A nanobody against a DUF2591 domain protein from Cupriavidus

The target was a DUF2591 domain-containing protein from Cupriavidus.

Target sequence: MKVSELQEGLLDYWVAKALGDREISMRDGKCESRFHPDFDFHLFSPTVAWHEAGPIIQANNIQIGPPTGAVHRYGGPNAGWGPSGFWSACTWHAGVDGKRAFGHDKDSPLVAAMRCYVMLKFGREVPEVTQ

Starting nanobody, numbered sequentially along the chain: QVQLVESGGGVVQPGRSLRLSCAASGSIDNIVEMGWYRQAPGKQRELVASILVDTSDTNYADSVKGRFTISRDNSKNTMYLQMNSLKPEDTAVYYCYALVEYEDSKGNINLYDYWGQGTQVTVSS

Backbone model:
């Protein structure tokens, strides 16, 4: 399954897997997690919750850019240095595949950033989830 | 390297339709995004529409929503812009672009943009 296609709770799931420090449970298409068997599961949604995404973004030096629509510079083929109609994210850290990670999303900087993080940790594709 | 060739521009009356094409060739396996910008005389180049290759997600400028549709034919590596209900303010040179994942000389993977030469669209009575 391509990382670029991950959405919502499934994307949150792979972010939790990439962190590798918690137990994960899927409930009603939502990712829940806990740090120890003695604790309850709680919603884990870095794709919508800035307080969960922020530490991941900071720790991995993830750069986030808005869509380049109205702010795009004009000047011919060599003047546009990063046109994108989507929220974009990238990092200079080499991923597990030795390649630079990136992510895009139509509406959400957090989705773009979390796709970038999952790509950083797992490469371009992840296993199909057989739960 | 990626090469982009636009076609389908022309002169039409208001309310009519045109379909632009952008054919991609070269090192096309790593294209992440394709889209269209336009530039009217004396104005800045503006985003018209974009499509993500992997998801087919689309985005549109507010001025064209509901009138223009971007699409892609994976078998031909060709992107289309269907432009309906054309208005005089749509008159511009339309440029296709592609955002490509590209390995630099240090082995790092970067995103780089490629542009076509442009095709003129004129909407006049």
């Amino acid at each position: 399954m391509k990382v670029s296609e991950l959405q919502e709770g499934l994307l949150d799931y792979w972010v939790a897997k990439a962190l590798g420090d918690r137990e994960i449970s899927m409930r009603d298409g939502k990712c829940e997690s806990r740090f120890h068997p003695d604790f309850d599961f709680h919603l884990f949604s870095p794709t919508v919750a800035w307080h969960e995404a922020g530490p991941i973004i900071q720790a991995n030096n993830i750069q986030i850019g808005p869509p380049t629509g109205a702010v795009h510079r004009y000047g011919g083929p060599n003047a546009g240095w990063g046109p994108s109609g989507f929220w974009s994210a990238c990092t200079w850290h080499a991923g597990v595949d030795g390649k630079r990670a990136f992510g895009h999303d139509k509406d959400s900087p957090l989705v773009a950033a979390m796709r970038c993080y999952v790509m950083l940790k797992f490469g371009r594709e992840v296993p199909e989830v057989t739960q | 390297q990626v090469q982009l060739v636009e076609s389908g521009g022309g002169v039409v009356q208001p309310g009519r339709s045109l379909r632009l094409s952008c054919a991609a060739s070269g090192s096309i396996d790593n294209i992440v995004e394709m889209g269209w910008y336009r530039q009217a005389p004396g104005k800045q180049r503006e985003l018209v529409a974009s499509i993500l290759v992997d998801t087919s997600d689309t985005n549109y400028a507010d001025s064209v929503k509901g009138r223009f549709t971007i699409s892609r034919d994976n078998s031909k590596n060709t992107m289309y812009l269907q432009m309906n209900s054309l208005k005089p303010e749509d008159t511009a040179v339309y440029y296709c672009y592609a955002l490509v994942e590209y390995e630099d000389s240090k082995g790092n993977i970067n995103l780089y943009d490629y542009w076509g030469q442009g095709t003129q669209v004129t909407v006049s009575s």

All structures and outcomes here were computed predictions, not experimental measurements.

The first mutant carried E33Q in CDR1 and, versus the starting design, was predicted to be a far stronger binder. E33 had hydrogen-bonded to target S84 and the backbone of G85 while resting against F86. Q33 kept the F86 contact and bonded to the S84 backbone, and framework Y37 gained a bond to the backbone of target P83. This target loop is uncharged, so an amide probably suited it better than a carboxylate, which is costly to strip of water. The mutant became the incumbent.

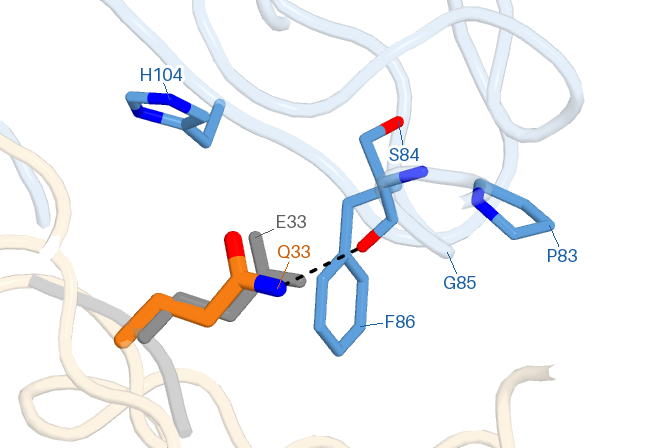
E33Q beside target P83, S84, G85, F86 and H104, with the old side chain in gray, the new one in orange and target residues in blue. Dashes in these pictures mark polar contacts in a single prediction; only those that persist from model to model count as bonds in the text.

L52Y and T58W in CDR2, with L111V in CDR3, were evaluated together, and the prediction for binding was strongly unfavorable. In the incumbent, L52 lay against target F86, H104 and D105, the T58 backbone bonded to target K106, and L111 touched target F102. The mutant could not be placed reliably on the target, so no single swap could be blamed.

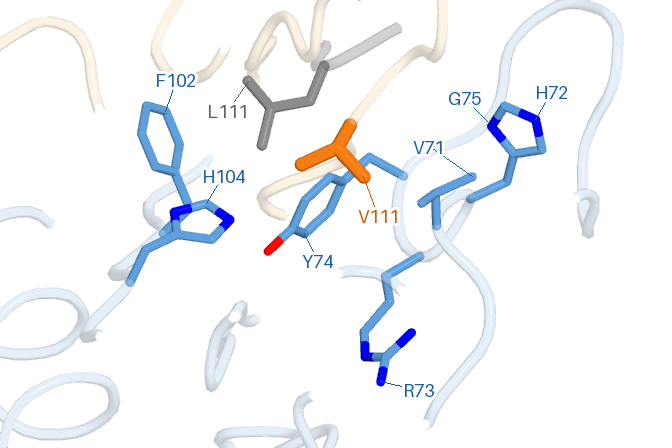
L111V overlaid on the earlier pose, near target Y74, F102 and H104.

The model suggested that L111E left affinity higher than before. Where leucine had only touched target F102, glutamate kept that contact, added packing and a hydrogen bond with H104, and made a backbone bond with Y74. Its methylene groups could apparently replace leucine against the ring while its tip engaged the histidine. Elsewhere, binder N30, S50 and I109 gained hydrogen bonds and N59 lost one. L111E joined E33Q in the incumbent.

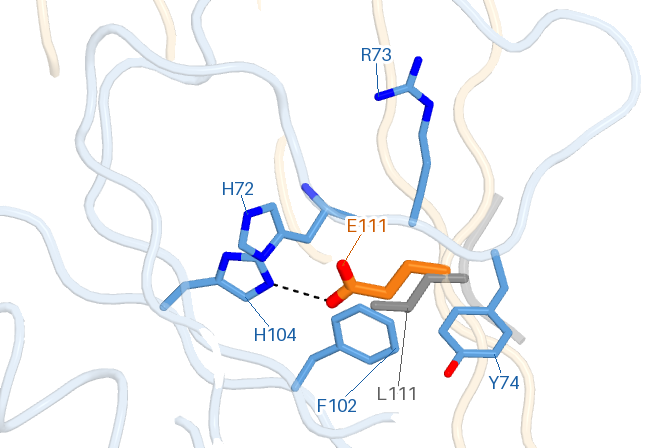
L111E near target Y74, F102 and H104.

Applied together, D57N and T58S in CDR2 and Y97R at the base of CDR3 were predicted to be highly detrimental to binding. D57 had rested on target K106, close to the like charge of D105, and T58 had bonded to K106 through its backbone. Y97 had no consistent target partner. Any relief of charge repulsion was not enough, and with no dependable binding geometry the cause remained unresolved.

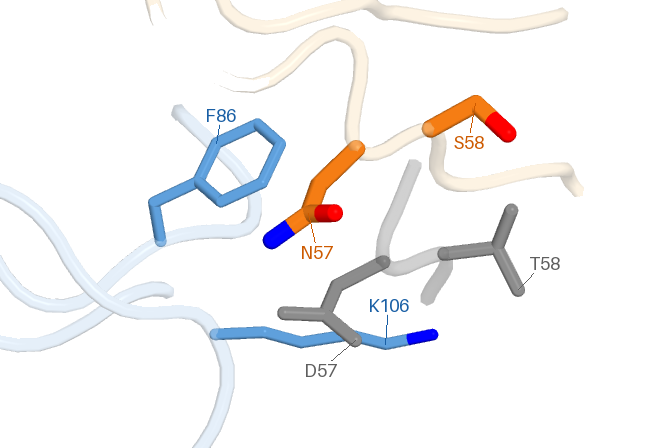
D57N and T58S near target F86 and K106.

Versus the incumbent, the T58F mutant was probably an equally good binder. Phenylalanine preserved the bond to target K106 and added no contact. Because that bond came from the binder's main chain, the side chain plausibly mattered little. T58 was retained.

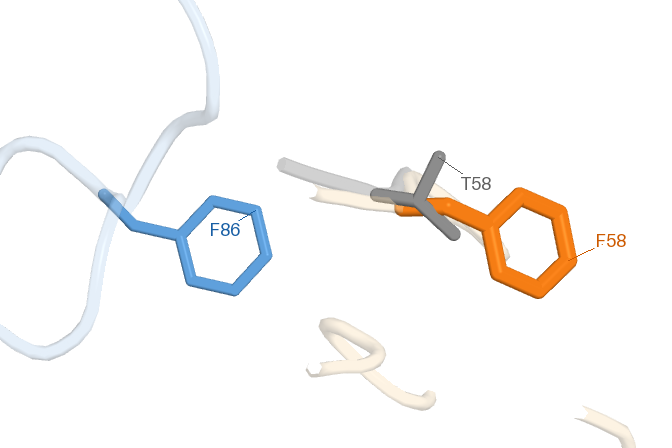
T58F near target F86.

For V32Y and Q33Y in CDR1, with I109V in CDR3, the computed effect on binding was strongly unfavorable. Position 32 shifted from target H104 to F102, while Y33 still bonded to the S84 backbone. V109 touched target K99 but gave up isoleucine's contacts with R100, M119 and R124, and binder N30, E101 and N110 also lost contacts with those arginines. Adjacent bulky rings may have displaced the loops, although the shorter valine could also have contributed.

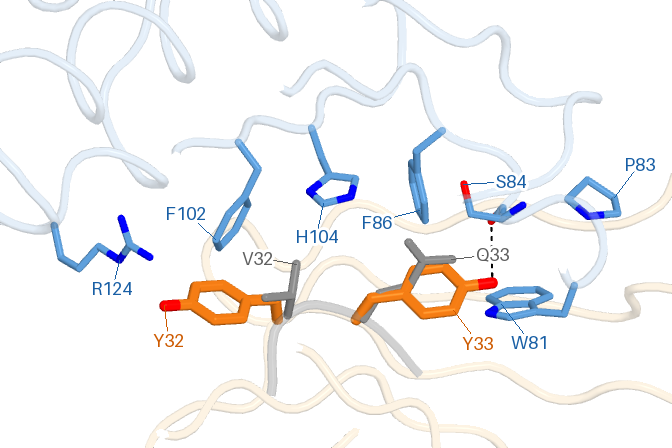
Q33Y and V32Y near target S84, F86, F102 and H104.

The model suggested that Y112L in CDR3 left affinity about where it was. Tyrosine had lain against target Y74 and G75, whereas leucine only grazed Y74. Small gains and losses elsewhere may have balanced out, and the ring seemed dispensable. The incumbent stayed.

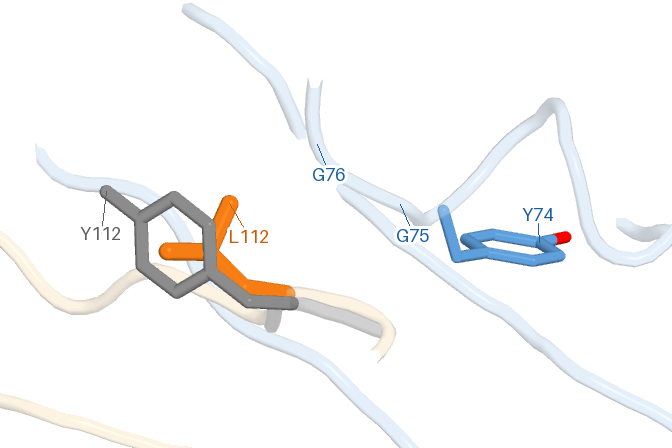
Y112L near target Y74, G75 and G76.

G107F in CDR3 was predicted to be highly detrimental to binding. Glycine had only brushed target K99, and phenylalanine made marginal contact with W92 and R100. Binder E103 gained a salt bridge to target K99, but N30 and E101 lost contacts with target R124, and I109 lost its backbone bond to R100. Glycine permits backbone angles that other residues resist, so the swap may have distorted the loop. The contacts alone did not explain so large a drop.

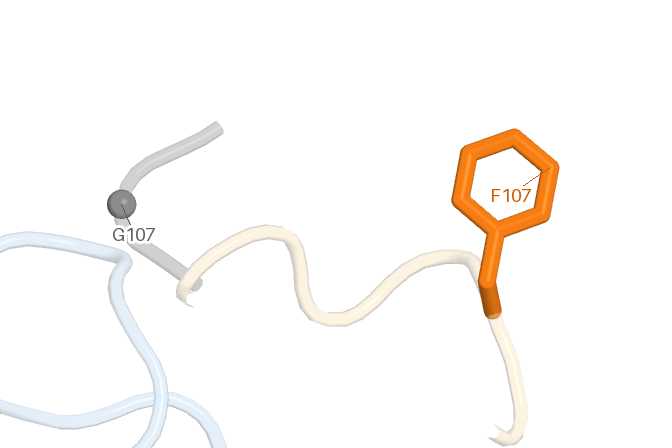
G107F with the old binder overlaid on the new pose and no target residue close enough to draw.

The Y112G mutant probably bound as well as the incumbent. Removing the side chain ended its contact with target Y74 and G75, reinforcing the inference that this packing contributed little. The bonds from binder N30 to target R124 and binder I109 to target R100 also vanished without evident net cost. The swap was not kept.

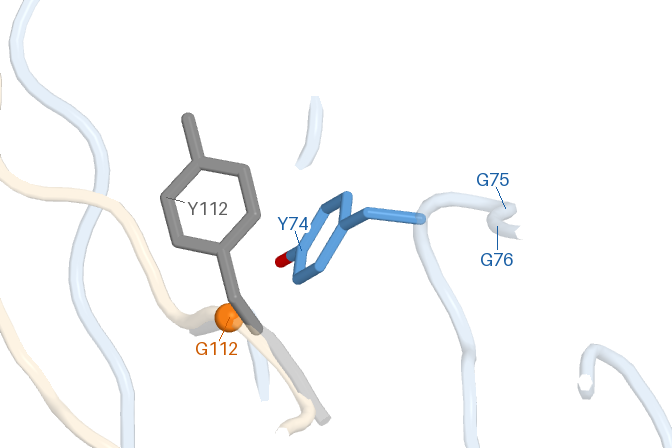
Y112G near target Y74, G75 and G76.

N30Y and Q33E in CDR1 were evaluated with D54G in CDR2, and the predicted effect was strongly unfavorable. These swaps replaced N30, which had bonded to target R124, and D54, which had formed a salt bridge with target K2 and a hydrogen bond with S4. They also reversed the earlier E33Q gain, making position 33 a plausible contributor. No reliable complex emerged to separate the effects.

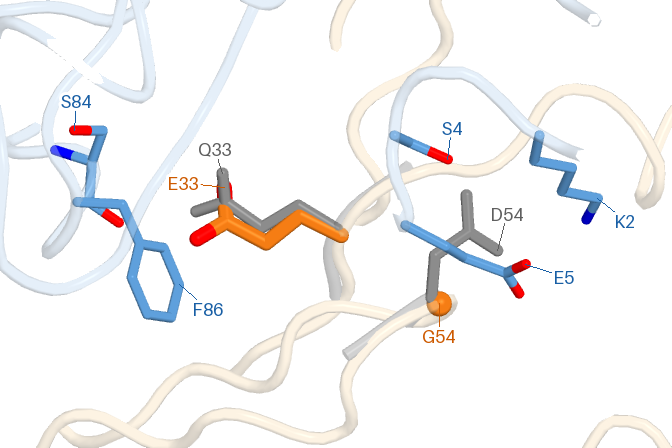
D54G and Q33E overlaid on the earlier pose, near target K2, S4, E5, S84 and F86.

The model suggested that D57A in CDR2, with L99G and D104Y in CDR3, left affinity far lower than before. D57 had touched target K106, L99 had skimmed target H104, and D104 had formed a salt bridge with target R100. The mutant had no well-defined position on the target. Losing the ion pair or loosening CDR3 with glycine could have been responsible, but neither was tested alone.

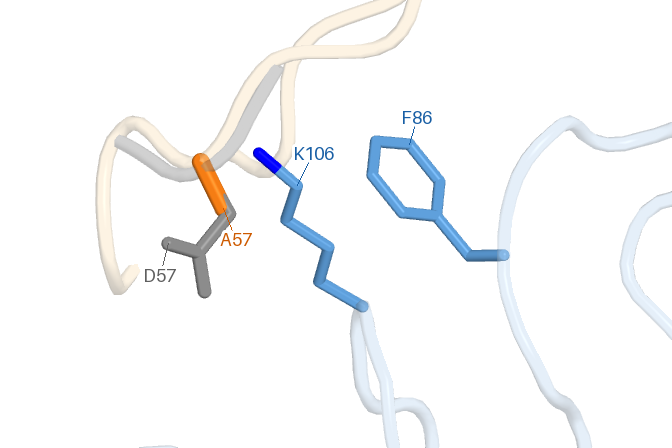
D57A overlaid on the earlier pose, near target F86 and K106.

N59F in CDR2, with I109Y and Y112W in CDR3, was predicted to be beneficial for binding. F59 covered target G85 and F86, as asparagine had. Y109 lay against target K99 and F102, replacing isoleucine's contacts with R100, M119 and R124, and W112 kept the contact with target Y74. Binder E101 moved its packing from target R124 to F102. Aromatic side chains may have fitted the target's exposed rings better, but the gain belonged to the set, and all three swaps entered the incumbent.

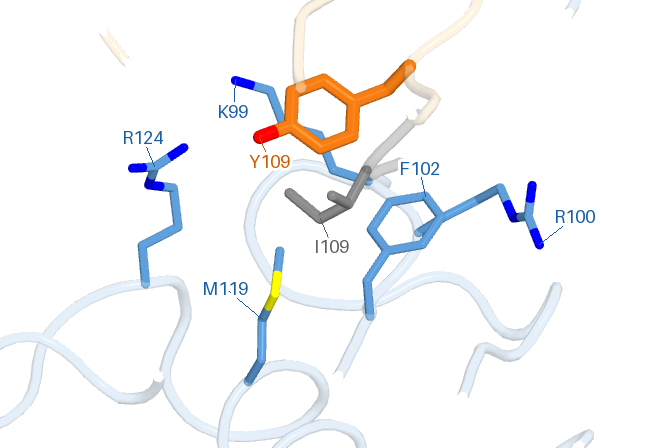
I109Y with the old binder overlaid on the new pose, near target K99, R100, F102, M119 and R124.

Versus this incumbent, the mutant with D57A, Y109V and D113P was probably the weaker binder. A57 still touched target K106 and no longer set a negative charge near D105. V109 traded target K99 for R100, M119 and R124 while keeping F102, and in the same loop P113 met target Y74 and G76 where aspartate had met R73. Binder V32 lost target H104, and E101 lost F102. Poorer coverage of those rings was one possible cause, despite the added contacts.

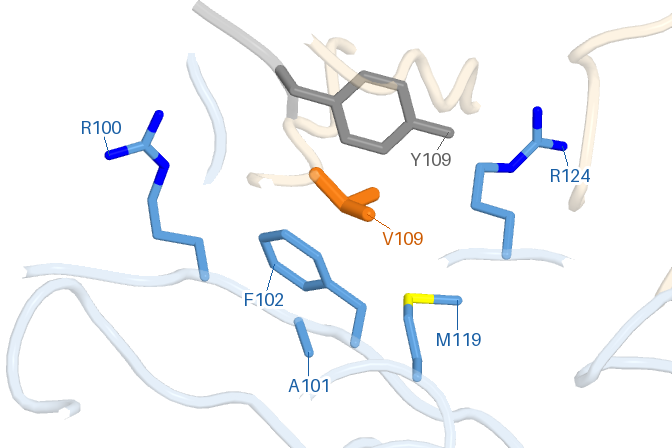
Y109V with the old binder overlaid on the new pose, near target R100, F102, M119 and R124.

For N110D in CDR3, the computed effect on binding was neutral. A hydrogen bond to target R100 became a salt bridge, while binder N30 lost its bond to target R124. Ion pairs near solvent often add little over a hydrogen bond, which may explain the tie. N110 stayed.

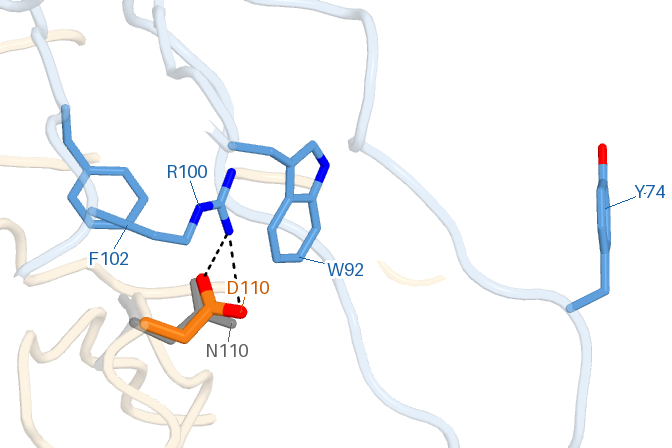
N110D near target Y74, W92, R100 and F102.

The model suggested that D54N, D57V and E111S together left affinity far lower than before. They removed the charge that paired with target K2, changed the residue beside target K106, and shortened the glutamate that reached target F102 and H104. No trustworthy binding mode was found. Given the earlier gain from L111E, serine was a reasonable suspect, though an unproven one.

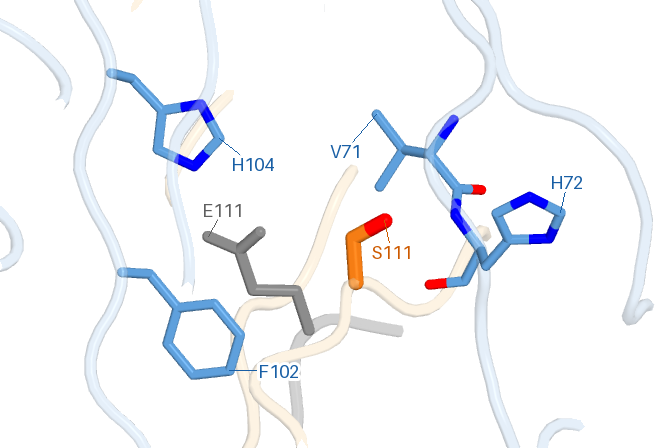
E111S overlaid on the earlier pose, near target V71, H72, F102 and H104.

I51V and F59Y in CDR2, with Y109Q in CDR3, were predicted to be neutral for binding. Position 51 remained at the fringe of target F86, and Y59 covered G85 and F86 as phenylalanine had. Q109 lost target F102 but kept K99 and bonded to the R100 backbone, suggesting that a long polar side chain could stand in for the ring. The incumbent was retained.

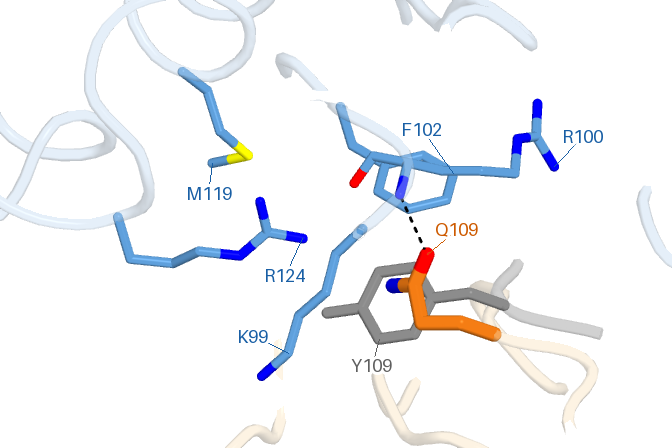
Y109Q near target K99, R100, F102, M119 and R124.

The best design carried E33Q, N59F, I109Y, L111E and Y112W. It had a confidently modelled interface and was predicted to bind far better than the starting nanobody.

Final sequence: QVQLVESGGGVVQPGRSLRLSCAASGSIDNIVQMGWYRQAPGKQRELVASILVDTSDTFYADSVKGRFTISRDNSKNTMYLQMNSLKPEDTAVYYCYALVEYEDSKGNYNEWDYWGQGTQVTVSS

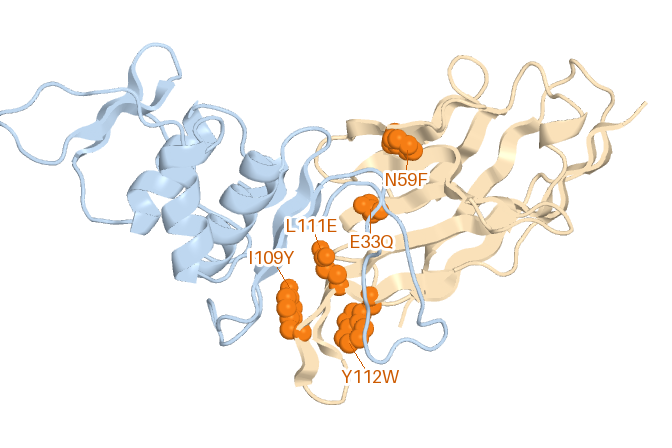
The whole final complex, with the target in pale blue, the binder in pale orange and side chains that differ from the start as orange spheres.

The predictions favored a binder that covered target F86, F102 and H104 and supplied polar partners around them. The clearest preferences were neutral glutamine at binder position 33, beside the target's S84 loop, and glutamate at 111, reaching target H104. Aromatics at 59, 109 and 112 were favored as a group, although glutamine at 109 was tolerated in combination. Position 112 also accepted leucine or glycine, 58 accepted phenylalanine, and 110 could meet target R100 with an amide or an acid.

The predictions argued against phenylalanine in place of binder G107 and, less directly, against paired tyrosines at 32 and 33. They favored keeping binder L52 on target F86 and H104, D54 beside target K2 and S4, and D57 beside target K106. Every mutant that altered these residues fared worse, though always with other swaps present.